User: Which surface of the atypical Rib domain-containing protein from Streptococcus pneumoniae does this minibinder cover?

Target: MGVKIVSAKPTYPDKILVKNPDNIKDTEKNAIIEKLKEANKNHPAGAPTFAKGEGEHANDIVATYSDGTTYYAPLNDVTKYAR

Starting binder: LSQELIRRFREAVENMDDDGVIKVMIAASEFYANGPVLKRQMGEVFIEVIRDVFAGRNDPANEEFLIEQTRSLLIN

Here is the predicted structure of the unmutated complex.
Amino acid sequence: MGVKIVSAKPTYPDKILVKNPDNIKDTEKNAIIEKLKEANKNHPAGAPTFAKGEGEHANDIVATYSDGTTYYAPLNDVTKYAR
Amino acid sequence: LSQELIRRFREAVENMDDDGVIKVMIAASEFYANGPVLKRQMGEVFIEVIRDVFAGRNDPANEEFLIEQTRSLLIN
């Protein structure tokens, strides 16, 4: 039975309000990335870089650590919608 | 506080350019990244601009959306 190898999970910021959860705009994704950078600047494994996901990861933010490992942070875990 | 950022912010809010408003918020967050006191003060100024521009428009949902985004990016 193999152990799943996963990258360190980044610290998630307080959720960011988006207008349409079914179509999160690039400006909203950039705001999410800004909050992720702040929440993780002192991460024990080193501050990851964050980018918008593409293709099958279009609904994720991609965290990349200095050792090249990645973690996929789903947008649904860092967003909220409508009060 | 940067008067250029405040002018850009007001213009974007007046034009109802939500994408432009968020872009200015991000720019302000980065400009004041190493100054948390000034960053919060700019956030409070942005909230005052939002309330001023939305005065009398009867659009509380959009007003609150922009205020919450300002708090998220600049104050909290």
């Amino acid at each position: 039975m193999g152990v799943k190898i996963v990258s360190a999970k980044p610290t998630y910021p307080d959720k960011i309000l988006v207008k349409n959860p079914d179509n999160i705009k690039d400006t909203e994704k950039n705001a999410i990335i800004e909050k992720l950078k702040e929440a993780n600047k002192n991460h024990p494994a080193g501050a990851p870089t964050f980018a918008k996901g593409e293709g099958e990861h279009a609904n994720d933010i991609v965290a990349t650590y200095s050792d090249g490992t990645t973690y996929y942070a789903p947008l649904n875990d860092v967003t909220k919608y409508a009060r | 506080l940067s008067q250029e950022l405040i002018r850009r912010f007001r213009e974007a809010v007046e034009n109802m350019d939500d994408d432009g408003v968020i872009k200015v918020m991000i720019a302000a967050s980065e400009f004041y990244a190493n100054g948390p006191v000034l960053k919060r003060q700019m956030g409070e100024v942005f909230i005052e601009v939002i309330r001023d521009v939305f005065a009398g428009r009867n659009d509380p949902a959009n007003e609150e959306f922009l205020i919450e985004q300002t708090r998220s990016l600049l104050i909290n």

Expert: Mainly a helical face running from target T27 to E38, and the neighbouring loop from K15 to K19. All structures and binding effects here are computed, not measured.

User: Each trial is compared with the parent, the best design so far. Binder L73 rests against target A31, E34 and K35. Is L73->F expected to keep, gain or lose binding?

Expert: It is likely to lose binding. No reliable pose emerges; the ring may be too bulky for this spot on the helix.

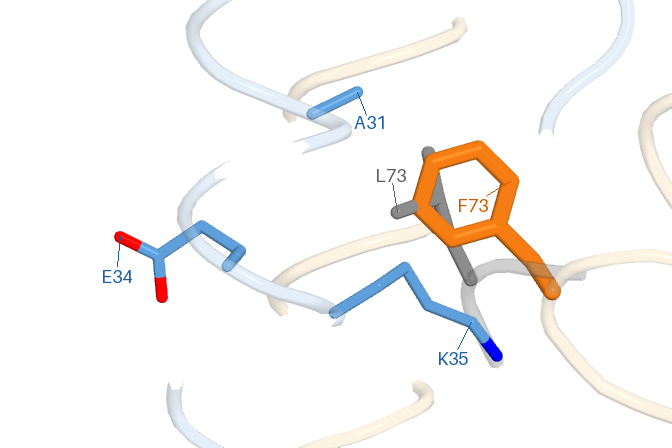
L73->F beside target A31, E34 and K35, with the old side chain gray, the new one orange and target residues blue. In every panel, a dashed line is a polar contact in that particular model; a bond that most other predictions lack is treated as absent in the text.

User: Binder D19 touches target K25 and T27, forming a salt bridge and a hydrogen bond respectively. In which direction does D19->S push binding?

Expert: Downward, by prediction. The binder's placement is uncertain, but a neutral serine cannot keep the salt bridge.

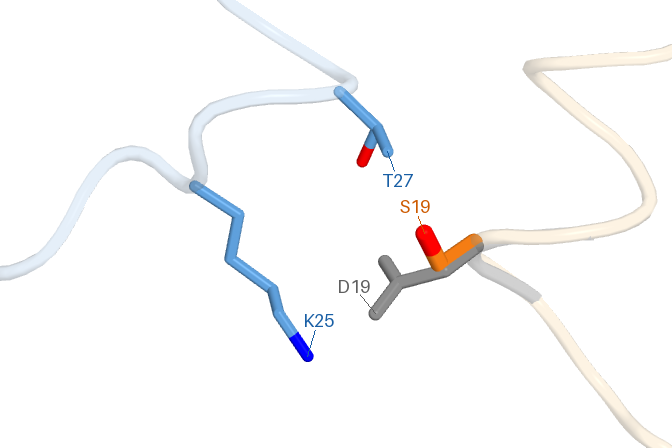
D19->S laid onto the parent's pose, with target K25 and T27.

User: Binder K39 forms a salt bridge with target E38. How does K39->R affect the favourability of binding?

Expert: Predicted favourability goes down. There is no dependable pose to explain why, and arginine keeps the positive charge.

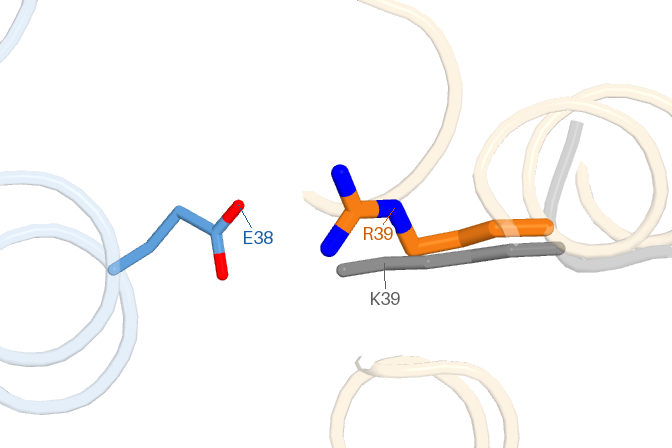
K39->R with target E38.

User: Is D19->Q, replacing that partner of target K25 and T27, worse at binding than the parent?

Expert: Yes, it is predicted to be worse, with no clear pose. Glutamine and serine can both hydrogen-bond, which suggests that aspartate's charge matters.

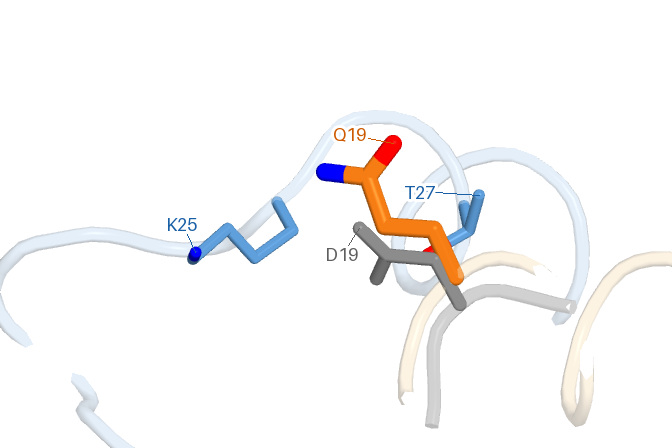
D19->Q with target K25 and T27.

User: Binder F65 lies against target L17, V18 and K19. Is F65->Y worth pursuing?

Expert: Yes, predicted binding is far better, and this becomes the parent. The ring keeps its loop contacts, while the added hydroxyl hydrogen-bonds to target E28, probably anchoring the binder to loop and helix at once.

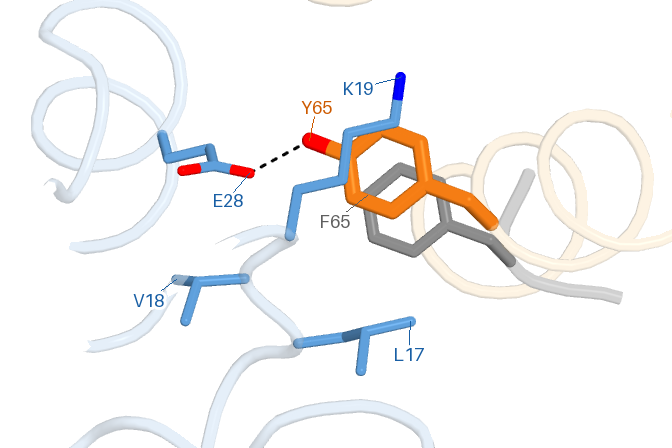
F65->Y with target L17, V18, K19 and E28.

User: Binder I26 touches target N30 and A31, while binder S29 touches and hydrogen-bonds to target E34. Should I expect I26->K + S29->N to keep, gain or lose binding?

Expert: Expect a large loss, with no trustworthy pose. Putting a charge where isoleucine packs may be costly, but neither mutation is tested alone.

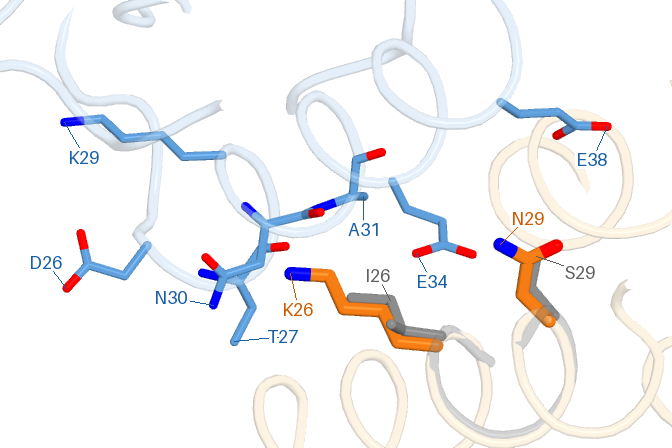
I26->K + S29->N laid onto the parent's pose, near target residues including N30, A31 and E34.

User: Which way does K39->M, replacing the partner of target E38, push binding?

Expert: Downward, in the prediction. Methionine makes no lasting contact, so the missing salt bridge is a likely cause. Target E34 also gains contact with binder I26 while losing binder S29 and L73.

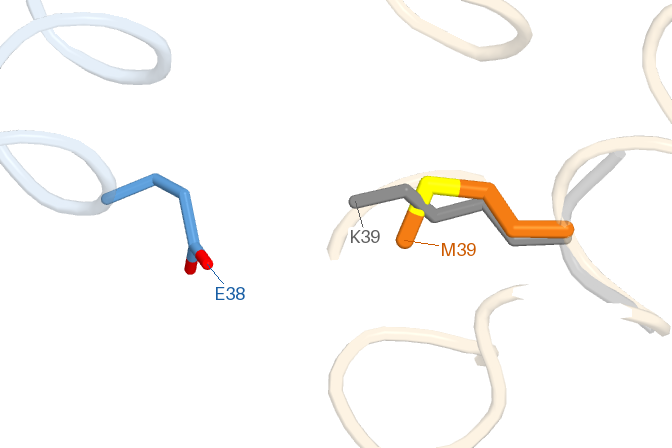
K39->M with target E38.

User: Binder V21, in helix 2, has no consistent contact with the target. How does V21->A affect the favourability of binding?

Expert: Computed favourability goes up, and the mutation joins Y65 in the parent. Alanine makes no consistent contact either, so the contacts do not explain the gain.

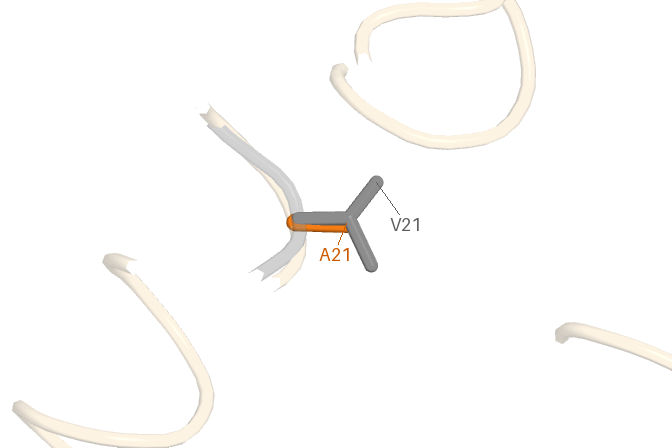
V21->A, with no target residue close enough to draw.

User: Binder E30 sits against the likewise negative target E34, and binder Q69 hydrogen-bonds to the backbone of target L17. Is E30->Q + Q69->M worse at binding than the parent?

Expert: No, it is predicted to be far better, and both mutations carry forward. Q30 touches and hydrogen-bonds to target E34, while M69 trades the backbone bond for packing against target I16. Relieved repulsion and hydrophobic contact may both help; their shares cannot be separated.

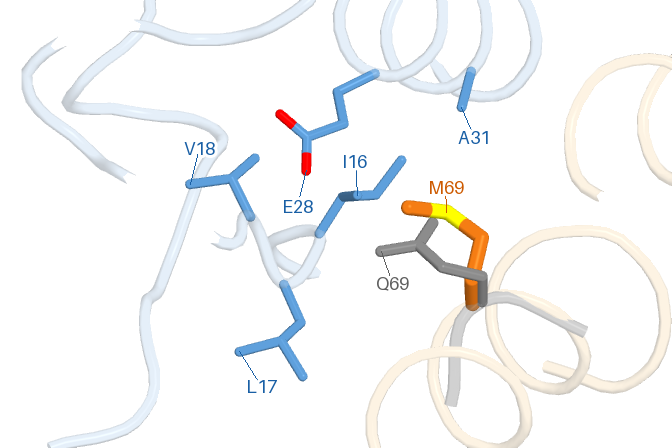
Q69->M with target I16, L17, V18, E28 and A31.

User: Binder F31 makes no regular contact with the target. Is F31->K worth pursuing?

Expert: Not for binding, which is predicted to stay about the same, so the parent stands. Lysine also stays clear of the target, probably explaining the indifference.

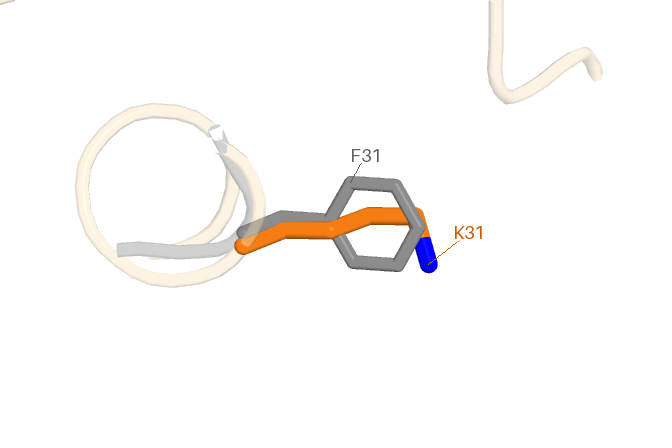
F31->K, with no target residue near enough to show.

User: Binder K39 pairs with target E38, and binder Y65 covers target L17, V18 and K19 while bonding to E28. Is K39->A + Y65->A expected to keep, gain or lose binding?

Expert: It is likely to lose a great deal. A39 has no stable contact and A65 reaches only target K19, though binder M69 picks up target A31. Losing the salt bridge, ring and hydroxyl together plausibly explains the drop.

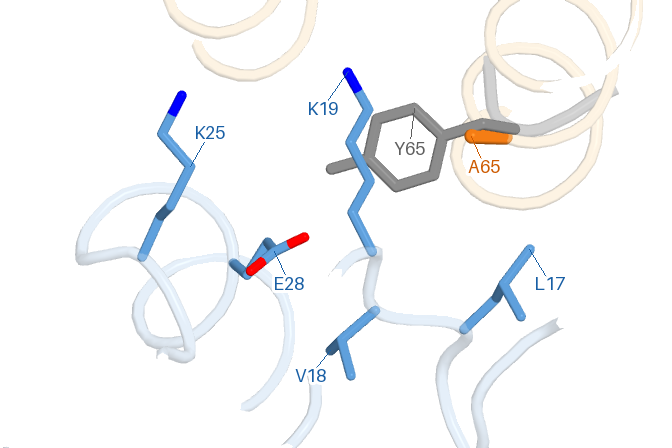
Y65->A with target L17, V18, K19, K25 and E28.

User: Binder D19 engages target K25 and T27, and binder I26 now meets target N30, A31 and E34. In which direction does D19->L + I26->Y push binding?

Expert: Sharply downward, as modelled, leaving the pose unresolved. Leucine cannot make aspartate's polar bonds, and tyrosine may crowd the target helix; either or both could be responsible.

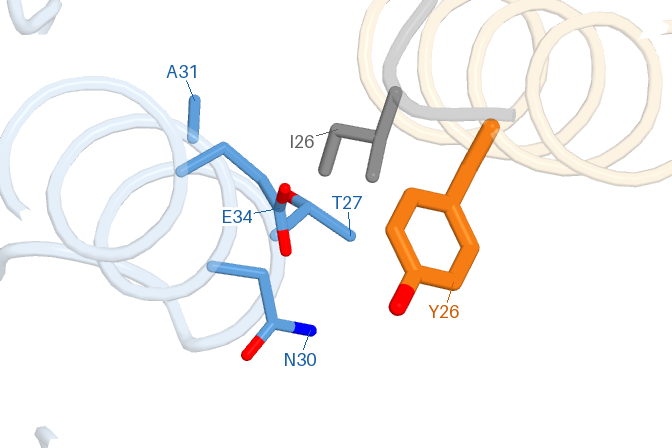
I26->Y with target T27, N30, A31 and E34.

User: Binder K23 leans on target T27. How does K23->D affect the favourability of binding?

Expert: It is essentially unaffected in the prediction, and the parent stays. Aspartate only grazes target T27, suggesting that this contact contributes little.

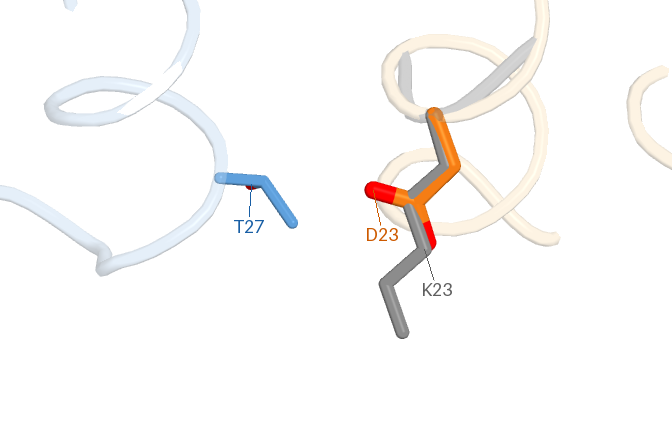
K23->D with target T27.

User: Is K23->E, at that same contact with target T27, worse at binding than the parent?

Expert: No, it is predicted to be about equivalent, so K23 remains. Glutamate also just brushes target T27, and the position seems to accept either charge.

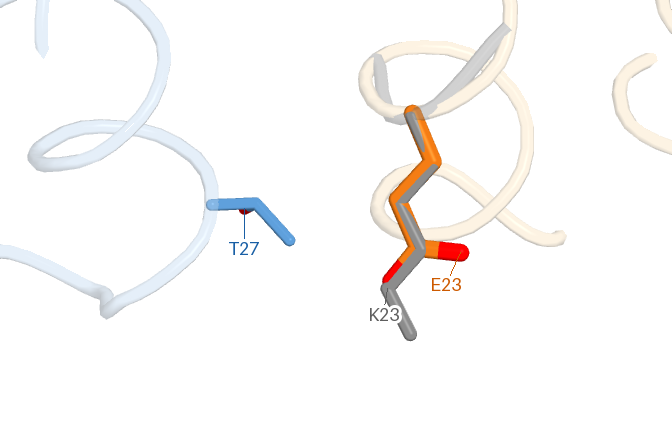
K23->E with target T27.

User: Binder S72 makes a backbone hydrogen bond to target K35. Is S72->D worth pursuing?

Expert: No, it is predicted to bind worse. Aspartate keeps that bond, touches target I16, hydrogen-bonds to the backbone of target L17 and forms a salt bridge with target K80. Binder S29 also bonds to target E38. These additions do not explain a loss; perhaps stripping water from the carboxylate costs more than they return.

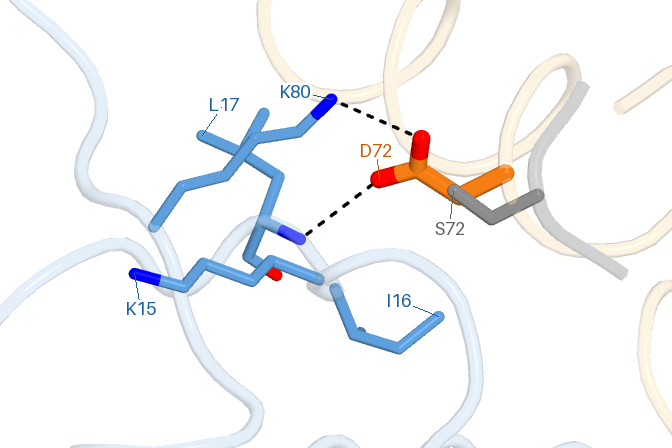
S72->D with target K15, I16, L17 and K80.

User: Binder K39 still pairs with target E38. On the present parent, is K39->R expected to keep, gain or lose binding?

Expert: It is likely to keep it, and the parent is unchanged. Arginine preserves the salt bridge here. Since the same mutation sets back the starting design, its effect apparently depends on the rest of the binder.

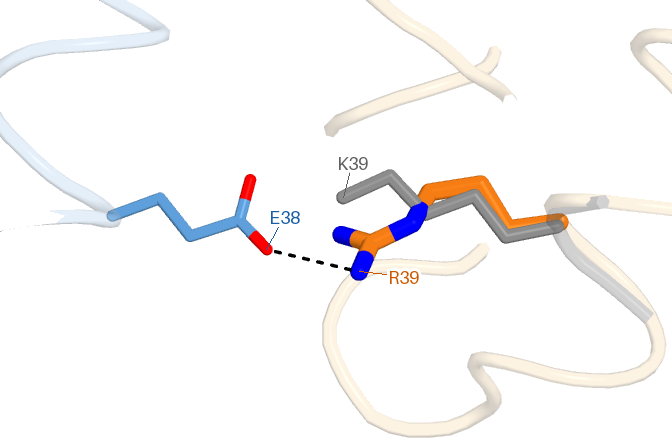
K39->R with target E38.

User: Which design ranks highest overall?

Expert: The one carrying V21->A + E30->Q + F65->Y + Q69->M. It is predicted to bind far better than the start, with a confidently modelled interface.

Its sequence: LSQELIRRFREAVENMDDDGAIKVMIAASQFYANGPVLKRQMGEVFIEVIRDVFAGRNDPANEEYLIEMTRSLLIN

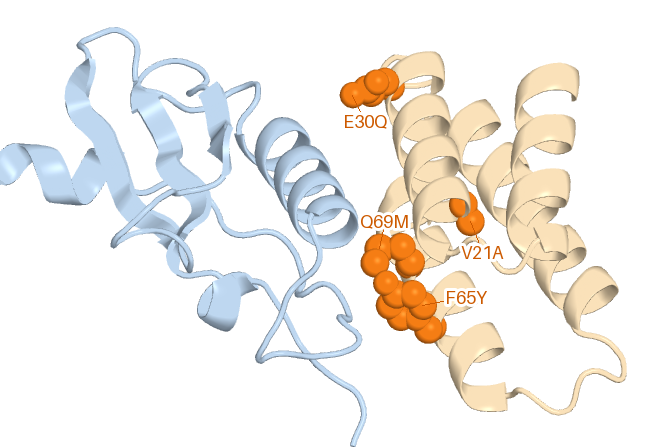
The whole final complex, with the target pale blue, the binder pale orange and side chains that differ from the start as orange spheres.

User: What does this target want from a binder?

Expert: Along the target loop, the predictions favour tyrosine at binder position 65, covering target L17 to K19 and bonding to E28. They also favour, as a pair, hydrophobic M69 against target I16 and neutral, polar Q30 beside target E34.

On the target helix, they favour aliphatic binder I26 and L73 around target A31. Complementary charges flank these: an acid at binder 19 for target K25, and a base at binder 39, most reliably lysine, for target E38. Alanine is preferred to valine at binder 21, while positions 23 and 31 tolerate the mutations tried.

The predictions argue against neutralising binder 19 or 39, phenylalanine at 73 and aspartate at 72, where extra contacts accompany weaker predicted binding. Lysine or tyrosine at 26 and alanine at 65 also look risky, though each appears only alongside another mutation.